# Side-chain changes in a minibinder against a bacterial adenylyltransferase

The binder covered a surface of a probable bacterial nicotinate-nucleotide adenylyltransferase where loops rich in aromatic residues and prolines surround strand ends and a few charged helical positions. It was a 68-residue, three-helix design that made most of its contacts through helix 3. All structures and binding effects were computed, not measured.

Target sequence: MSVVGLLGGTFNPVHNGHLQLAEGALIEGGLDSIMFIPAAHPPHKGEFNIIAVQHRLRMLQLAVSGYEYYHVSTLELDRSHPSYTIHTLNTLRDITEIDTVYHFIIGGDAFLEIETWFHWQEVIHTTNFMLAHRSGHAHDDVEFLLVRNGFAPLDDDQKIWKHHQYGNVVRFLICQIDDISSSDIRKLRSSKKPWNHLVPNSVGRYIVNNSLYC

Starting binder sequence: QVLSAEEILALIDRFEAEASSDETREFLRELRESYLEARAAGDDLERLDEATHEELSAYIMYRAMDNF

Predicted structure:
């Protein structure tokens, strides 16, 4: 049996926070590997200031090089449907060997919105989650959401929650992740403020050499 | 599960109020207008609501990922 963490993102650019989250999930979840899944296109390109996927893929490949258990997937580069919906989960199920278990790694803030997602009841009943802690988000609000949706704590520390009927799990990650975002990095670089320490050295060189985010 | 028309419109209104750029607000205003016009036309409302909800779901996911 293979236990795989799925880390979706725009990776615009990939940064040290993504790698910290991947490491925390790998260790705390007892995962065999992390699959980084870059998004193809946003619904509206203007707000996200997203660069071509070829650059984002290359930077991601550079960031994960030398990590035995980190892989990059082009799964979400299919432009026939929106990214990271029930369609993504269904595609993984269809193409994956029967003995693979996936955990979807997202921020607790994103998870709080789950009841607004397309086909959210199917998603929350069929998917394992690992929730990253970010500053400013109330842990109690996520627990409240879990209780009203049929989850109960499995462990004494209330870090692992299990659905009473479907058996899928939601885990709260305790790893500390620096308060870094791709949008902050883009703003710092365009404002000519220091940013290079927030990404792996190879990614920083790539950004400079290709004149990205100026 | 697909949100009702009332829930879809409420979600668009919320996202517009939260938007950080004029470009995003214009995108959401245009989405609302297209949705209401298509609903008024009356054809295949279930498919319309499904597609609109899926687009909104993708928008919130991209927003969350960009803030990470």

Each mutant was made from, and compared with, the best design at that point, called the parent. All changes were in the binder.

## 1. I60F

Ile60, in helix 3, lay against target Glu113. With I60F in place, predicted binding was weaker than for the parent, and the change was dropped. Phe60 still reached only Glu113, and the binder shifted. Its Glu18 approached the like-charged Glu113, while its Tyr62 left target Pro42 and Pro43, which may explain the loss.

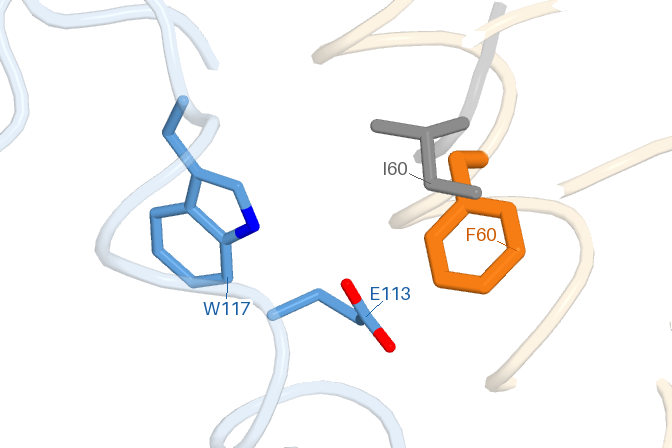
I60F near Glu113 and Trp117, with the old side chain in gray, the new one in orange and target residues in blue. Dashes in these pictures mark polar contacts in a single prediction; the discussion ignores those that don't recur across predictions.

## 2. A64W

Ala64, in helix 3, only grazed target Ala110. A64W had no clear effect on predicted binding and was not kept. The indole reached target Leu21, Ile106, Gly107 and Ala110, so there appeared to be room for it, but the extra contact brought no evident benefit.

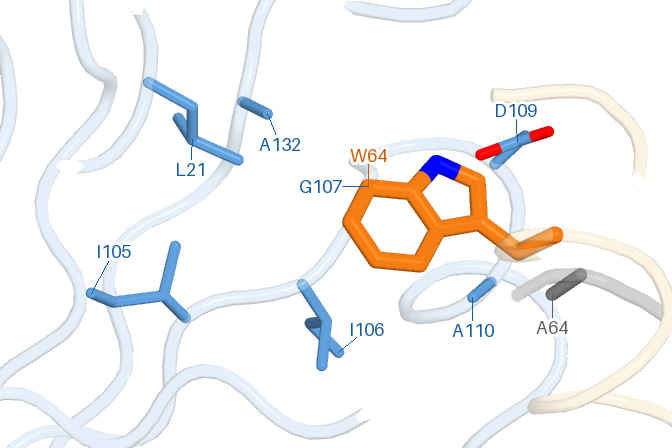
A64W with target Leu21, Ile106, Gly107 and Ala110.

## 3. D66N

Asp66, late in helix 3, touched target Phe48 and formed a salt bridge with Arg186. With D66N introduced, predicted affinity held steady, and the parent stayed. The neutral amide exchanged those contacts for a hydrogen bond to target Thr10, suggesting that the charge was dispensable.

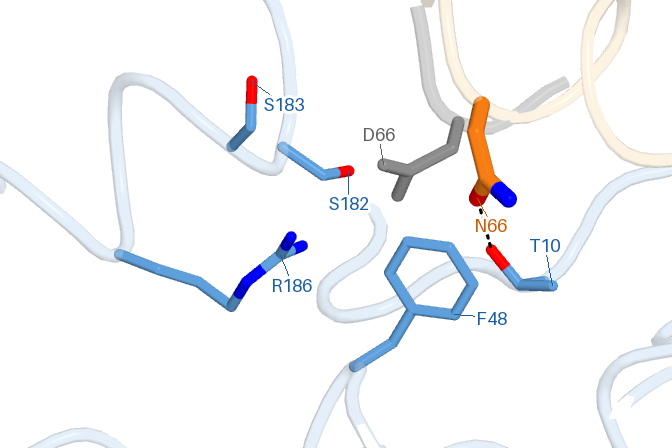
D66N with target Thr10, Phe48 and Arg186.

## 4. S57T and M65Y

In helix 3, Ser57 contacted target Trp117 and Phe118, hydrogen-bonding to the latter's backbone, while Met65 rested on Gly8, Gly9 and Tyr84. Predicted binding improved with S57T and M65Y, and this mutant became the parent.

Thr57 kept the hydrogen bond and added contact with target Thr85. Tyr65 retained the methionine's partners and hydrogen-bonded to the backbone of target Ile105. Elsewhere, binder His53 gained a bond to the Phe118 backbone, and Arg63 paired with target Glu113. A flat ring plausibly suited the glycine surface, but neither change was tested alone.

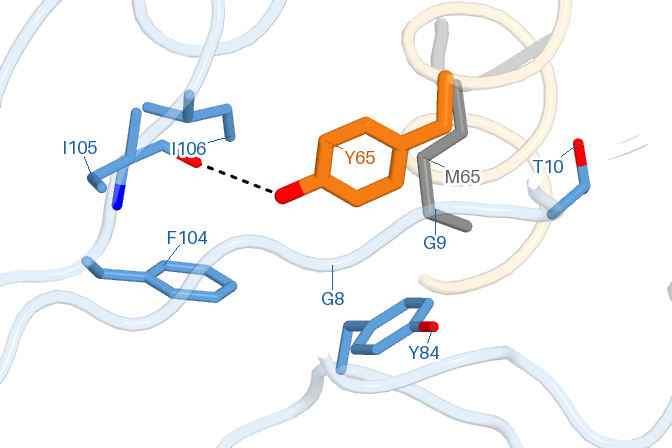
M65Y with target Gly8, Gly9, Tyr84 and Ile105.

## 5. E23Q

Glu23, in helix 2, lay against target Glu47. The binder bearing E23Q was predicted to perform like the parent, which was retained. Gln23 made no lasting target contact, and removing a potential charge repulsion apparently mattered little here.

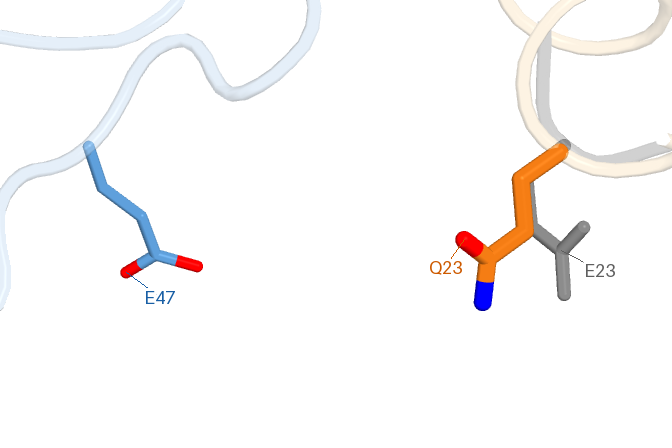
E23Q near target Glu47.

## 6. F27V and Y62H

Phe27, in helix 2, touched target Pro43 and His44, and Tyr62, in helix 3, lay against Thr10, Pro42 and Pro43. With F27V and Y62H in place, predicted binding was about the same as for the parent, and neither was kept.

Val27 reached only His44. His62 stayed on both prolines and hydrogen-bonded to Thr10, while binder Asp66 lost its salt bridge. Preserving a ring against the prolines may have made the smaller side chains tolerable.

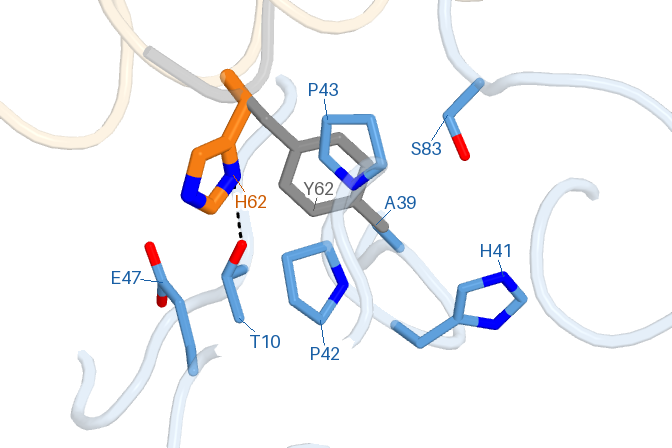
Y62H with target Thr10, Pro42 and Pro43.

## 7. E30D

Glu30, in helix 2, had no persistent target contact. E30D was neutral in the prediction and was not adopted. Asp30 also made none, as might be expected when an acid outside the interface is shortened.

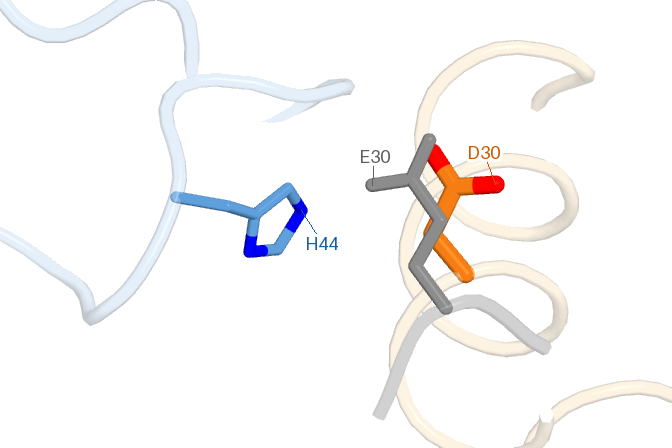
E30D near target His44.

## 8. F68L

The C-terminal Phe68 contacted target His18, Leu21, Ala132 and Arg134, and its backbone hydrogen-bonded to His15 and Ser182. With F68L introduced, modelled affinity was essentially unchanged, so Phe68 stayed. Leu68 kept only the His15 bond and the Leu21 contact, and the salt bridge from binder Arg63 disappeared. The contacts did not explain why these losses were tolerated.

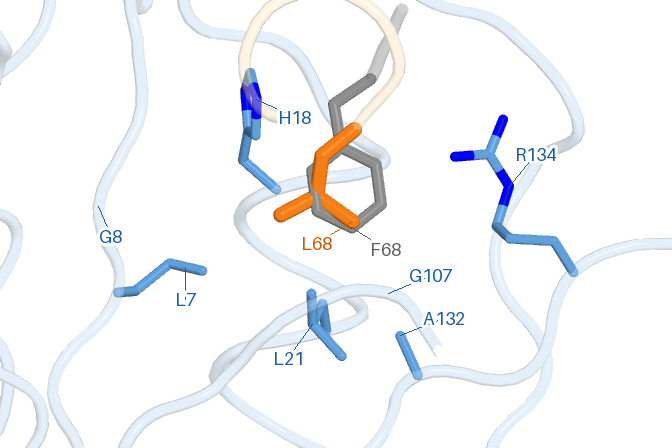
F68L with target His18, Leu21, Ala132 and Arg134.

## 9. Q1R and E55I

The N-terminal Gln1 hydrogen-bonded through its backbone to target His119, and also bonded to and lay against Gln121. Glu55, in helix 3, skimmed target Pro43 and Pro82. Predicted binding suffered with Q1R and E55I, and both were dropped.

Arg1 only brushed His119, Ile55 remained as peripheral as the glutamate, and binder Thr57 lost contact with target Thr85. Loss of the terminal hydrogen bonds was a plausible cause, although E55I may have contributed.

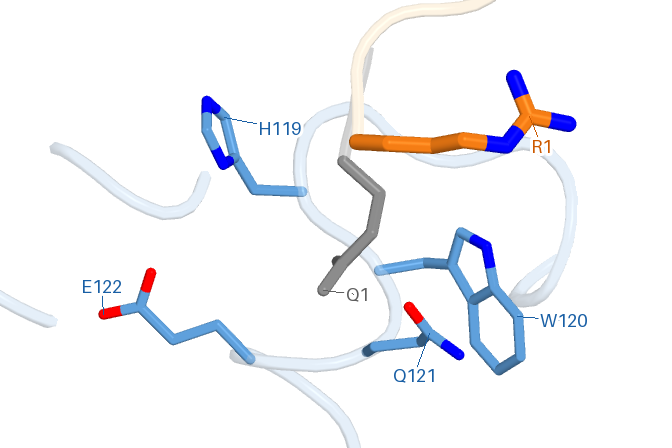
Q1R with target His119 and Gln121.

## 10. Q1Y and N67T

Gln1 engaged target His119 and Gln121, while the backbone of Asn67, at the end of helix 3, hydrogen-bonded to target Arg134. The binder bearing Q1Y and N67T was predicted to underperform the parent and was discarded.

Tyr1 kept the His119 bonds but exchanged Gln121 for Trp120. Thr67 lost the Arg134 bond and made only glancing contacts. Both ends of the binder thus gave up polar interactions, and either could have been responsible.

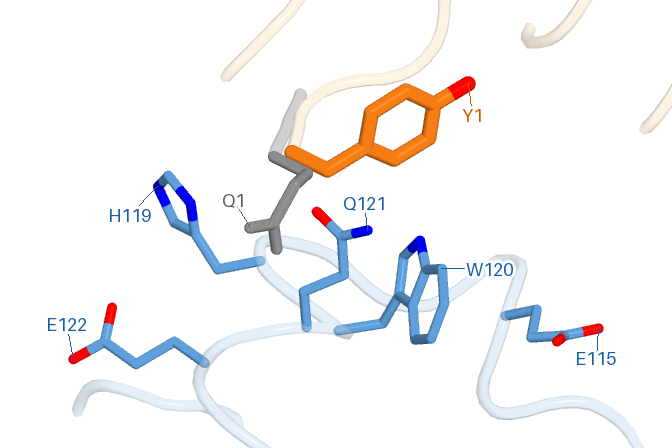
Q1Y with target His119, Trp120 and Gln121.

## 11. D66E

Asp66 formed a salt bridge with target Arg186. With D66E in place, computed binding matched that of the parent, which was retained. The longer acid kept the bridge, hydrogen-bonded to target Thr10 and reached Phe48. Binder Glu54 meanwhile lost contact with target Pro82 and Thr85, possibly offsetting the gains.

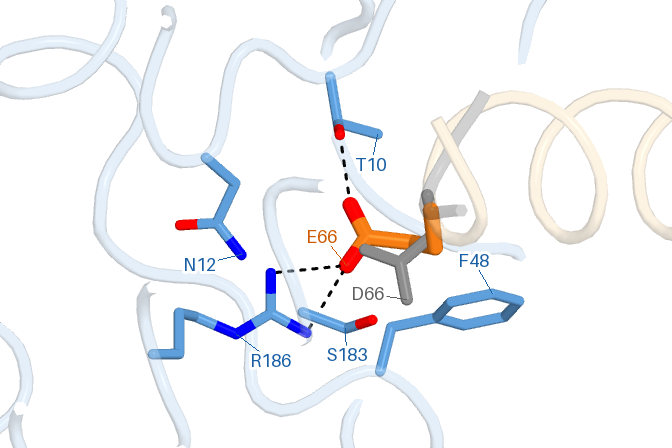
D66E with target Thr10, Phe48 and Arg186.

## 12. I60F

Ile60 still touched only target Glu113, now in a parent carrying Thr57 and Tyr65. I60F was favorable for predicted binding and was carried forward.

The ring lay against target Ala110 and Trp117 as well as Glu113. The backbone of binder Ser20 and Ser21 gained bonds to target Glu47, although the Gln1 bond to Gln121 and the Arg63 salt bridge were lost. The same change had displaced the binder in mutant 1, so the altered neighbors in helix 3 probably allowed the ring to settle beside Trp117.

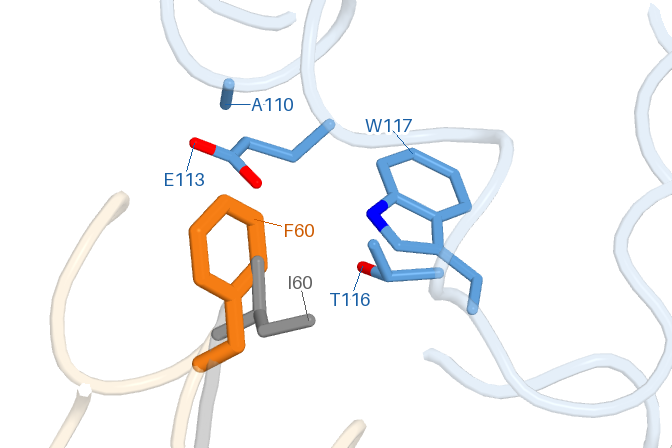
I60F with target Ala110, Glu113 and Trp117.

## 13. Y62W

Tyr62 sat among target Thr10, Ala39, His41, Pro42, Pro43, Phe48 and Ser83, hydrogen-bonding to Ser83 and the His41 backbone. With Y62W introduced, predicted affinity rose, and this mutant became the parent.

Trp62 gave up both hydrogen bonds and the Ser83 contact, but kept the other partners and extended to target Ala40 and Ile50. The recently gained bonds to Glu47 also vanished. Fuller filling of this largely nonpolar pocket likely outweighed the polar losses.

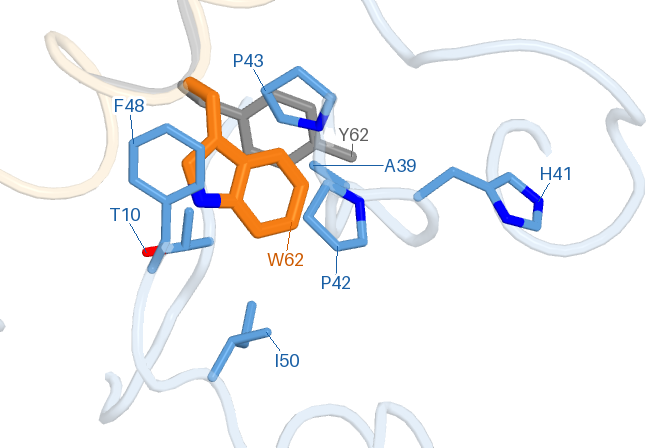
Y62W with target Thr10, His41, Pro42, Pro43, Phe48 and Ile50.

## 14. Y65W

In this parent, Tyr65 covered target Gly8, Gly9 and Ala39. Predicted binding was unaffected by Y65W, and the tyrosine stayed. Trp65 covered the same residues and added Ser83, suggesting that either flat ring served this surface.

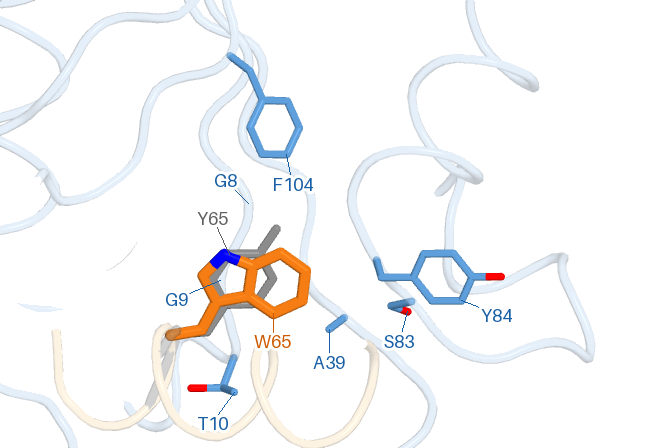
Y65W with target Gly8, Gly9, Ala39 and Ser83.

## 15. E50Q

Glu50, early in helix 3, leaned on target Phe118. The binder bearing E50Q was predicted to perform on a par with the parent and was not kept. Gln50 preserved the contact, which probably depended on side-chain shape more than charge.

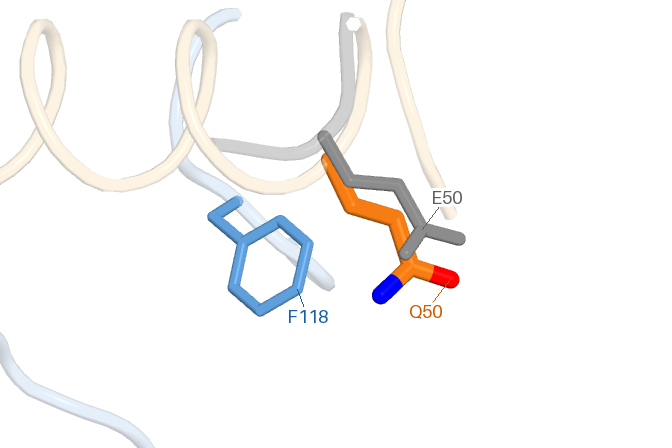
E50Q beside target Phe118.

## 16. F27E and F60H

Phe27 touched target His44, and Phe60 spanned target Ala110, Glu113 and Trp117. With F27E and F60H in place, modelled binding was weaker than for the parent, and both were rejected.

Glu27 still met His44, but His60 retained only Glu113. Binder Leu11 and Thr57 also lost contact with target Thr116 and Phe118, respectively. The smaller, polar imidazole probably covered this patch less well, though the new charge at position 27 could have shared the blame.

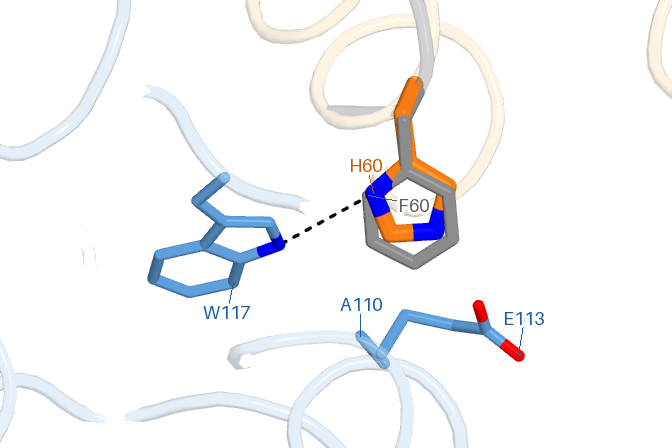
F60H with target Ala110, Glu113 and Trp117.

## 17. E55D and D66E

Glu55 grazed target Pro43, while Asp66 hydrogen-bonded to target Thr10 and Ser183 and paired with Arg186. Together, E55D and D66E had no clear predicted effect, and the parent stood. Asp55 had no stable contact. Glu66 kept the aspartate's partners and added Phe48, again without evident benefit, consistent with a tolerant position.

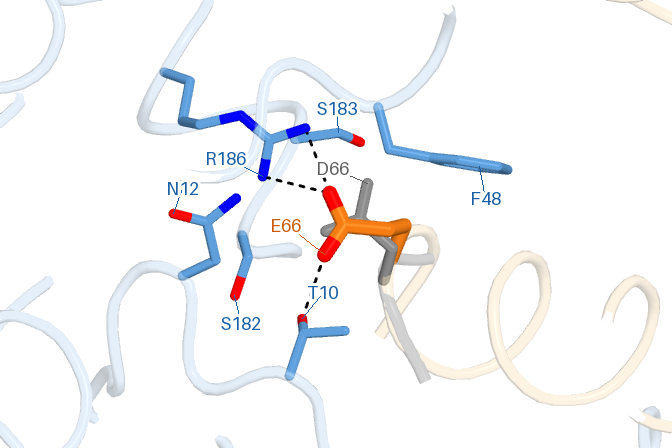
D66E with target Thr10, Phe48, Ser183 and Arg186.

## Final design and target preferences

The best design was mutant 13, which carried S57T, I60F, Y62W and M65Y. It was predicted to bind far better than the starting design, with a confidently modelled interface.

Final binder sequence: QVLSAEEILALIDRFEAEASSDETREFLRELRESYLEARAAGDDLERLDEATHEELTAYFMWRAYDNF

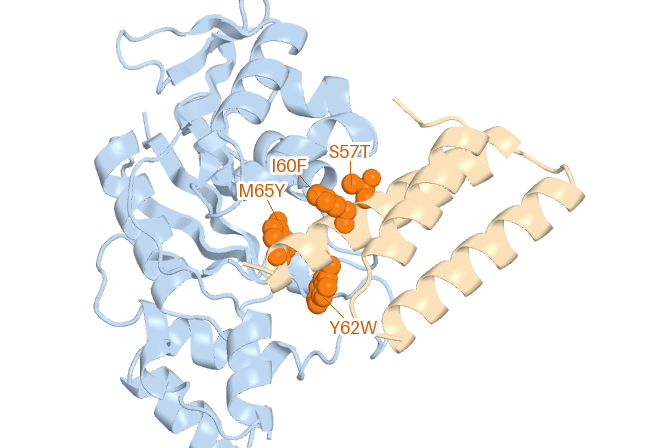
The final complex, with the target in pale blue, the binder in pale orange and side chains that differ from the start as orange spheres.

The predictions favored aromatic side chains along the target-facing side of helix 3. Position 62 did best with tryptophan in the pocket between target Thr10, Pro42, Pro43, Phe48 and Ile50. Position 65 accepted tyrosine or tryptophan over target Gly8 and Gly9. Position 60 preferred phenylalanine against target Ala110 and Trp117, but only once Thr57 and Tyr65 were present. Nearby, binder His53 and the small hydroxyl-bearing Thr57 hydrogen-bonded to the backbone of the target's Trp117–Phe118 loop, and Met61 lay against target Tyr84 and Trp117.

The models were indifferent to conservative changes at binder positions 23, 30, 50 and 66, to leucine at 68 and to added bulk at 64. They argued against pairing polar replacements at 27 and 60, and against disturbing the terminal hydrogen bonds of Gln1 and Asn67, although those changes were tested only in pairs.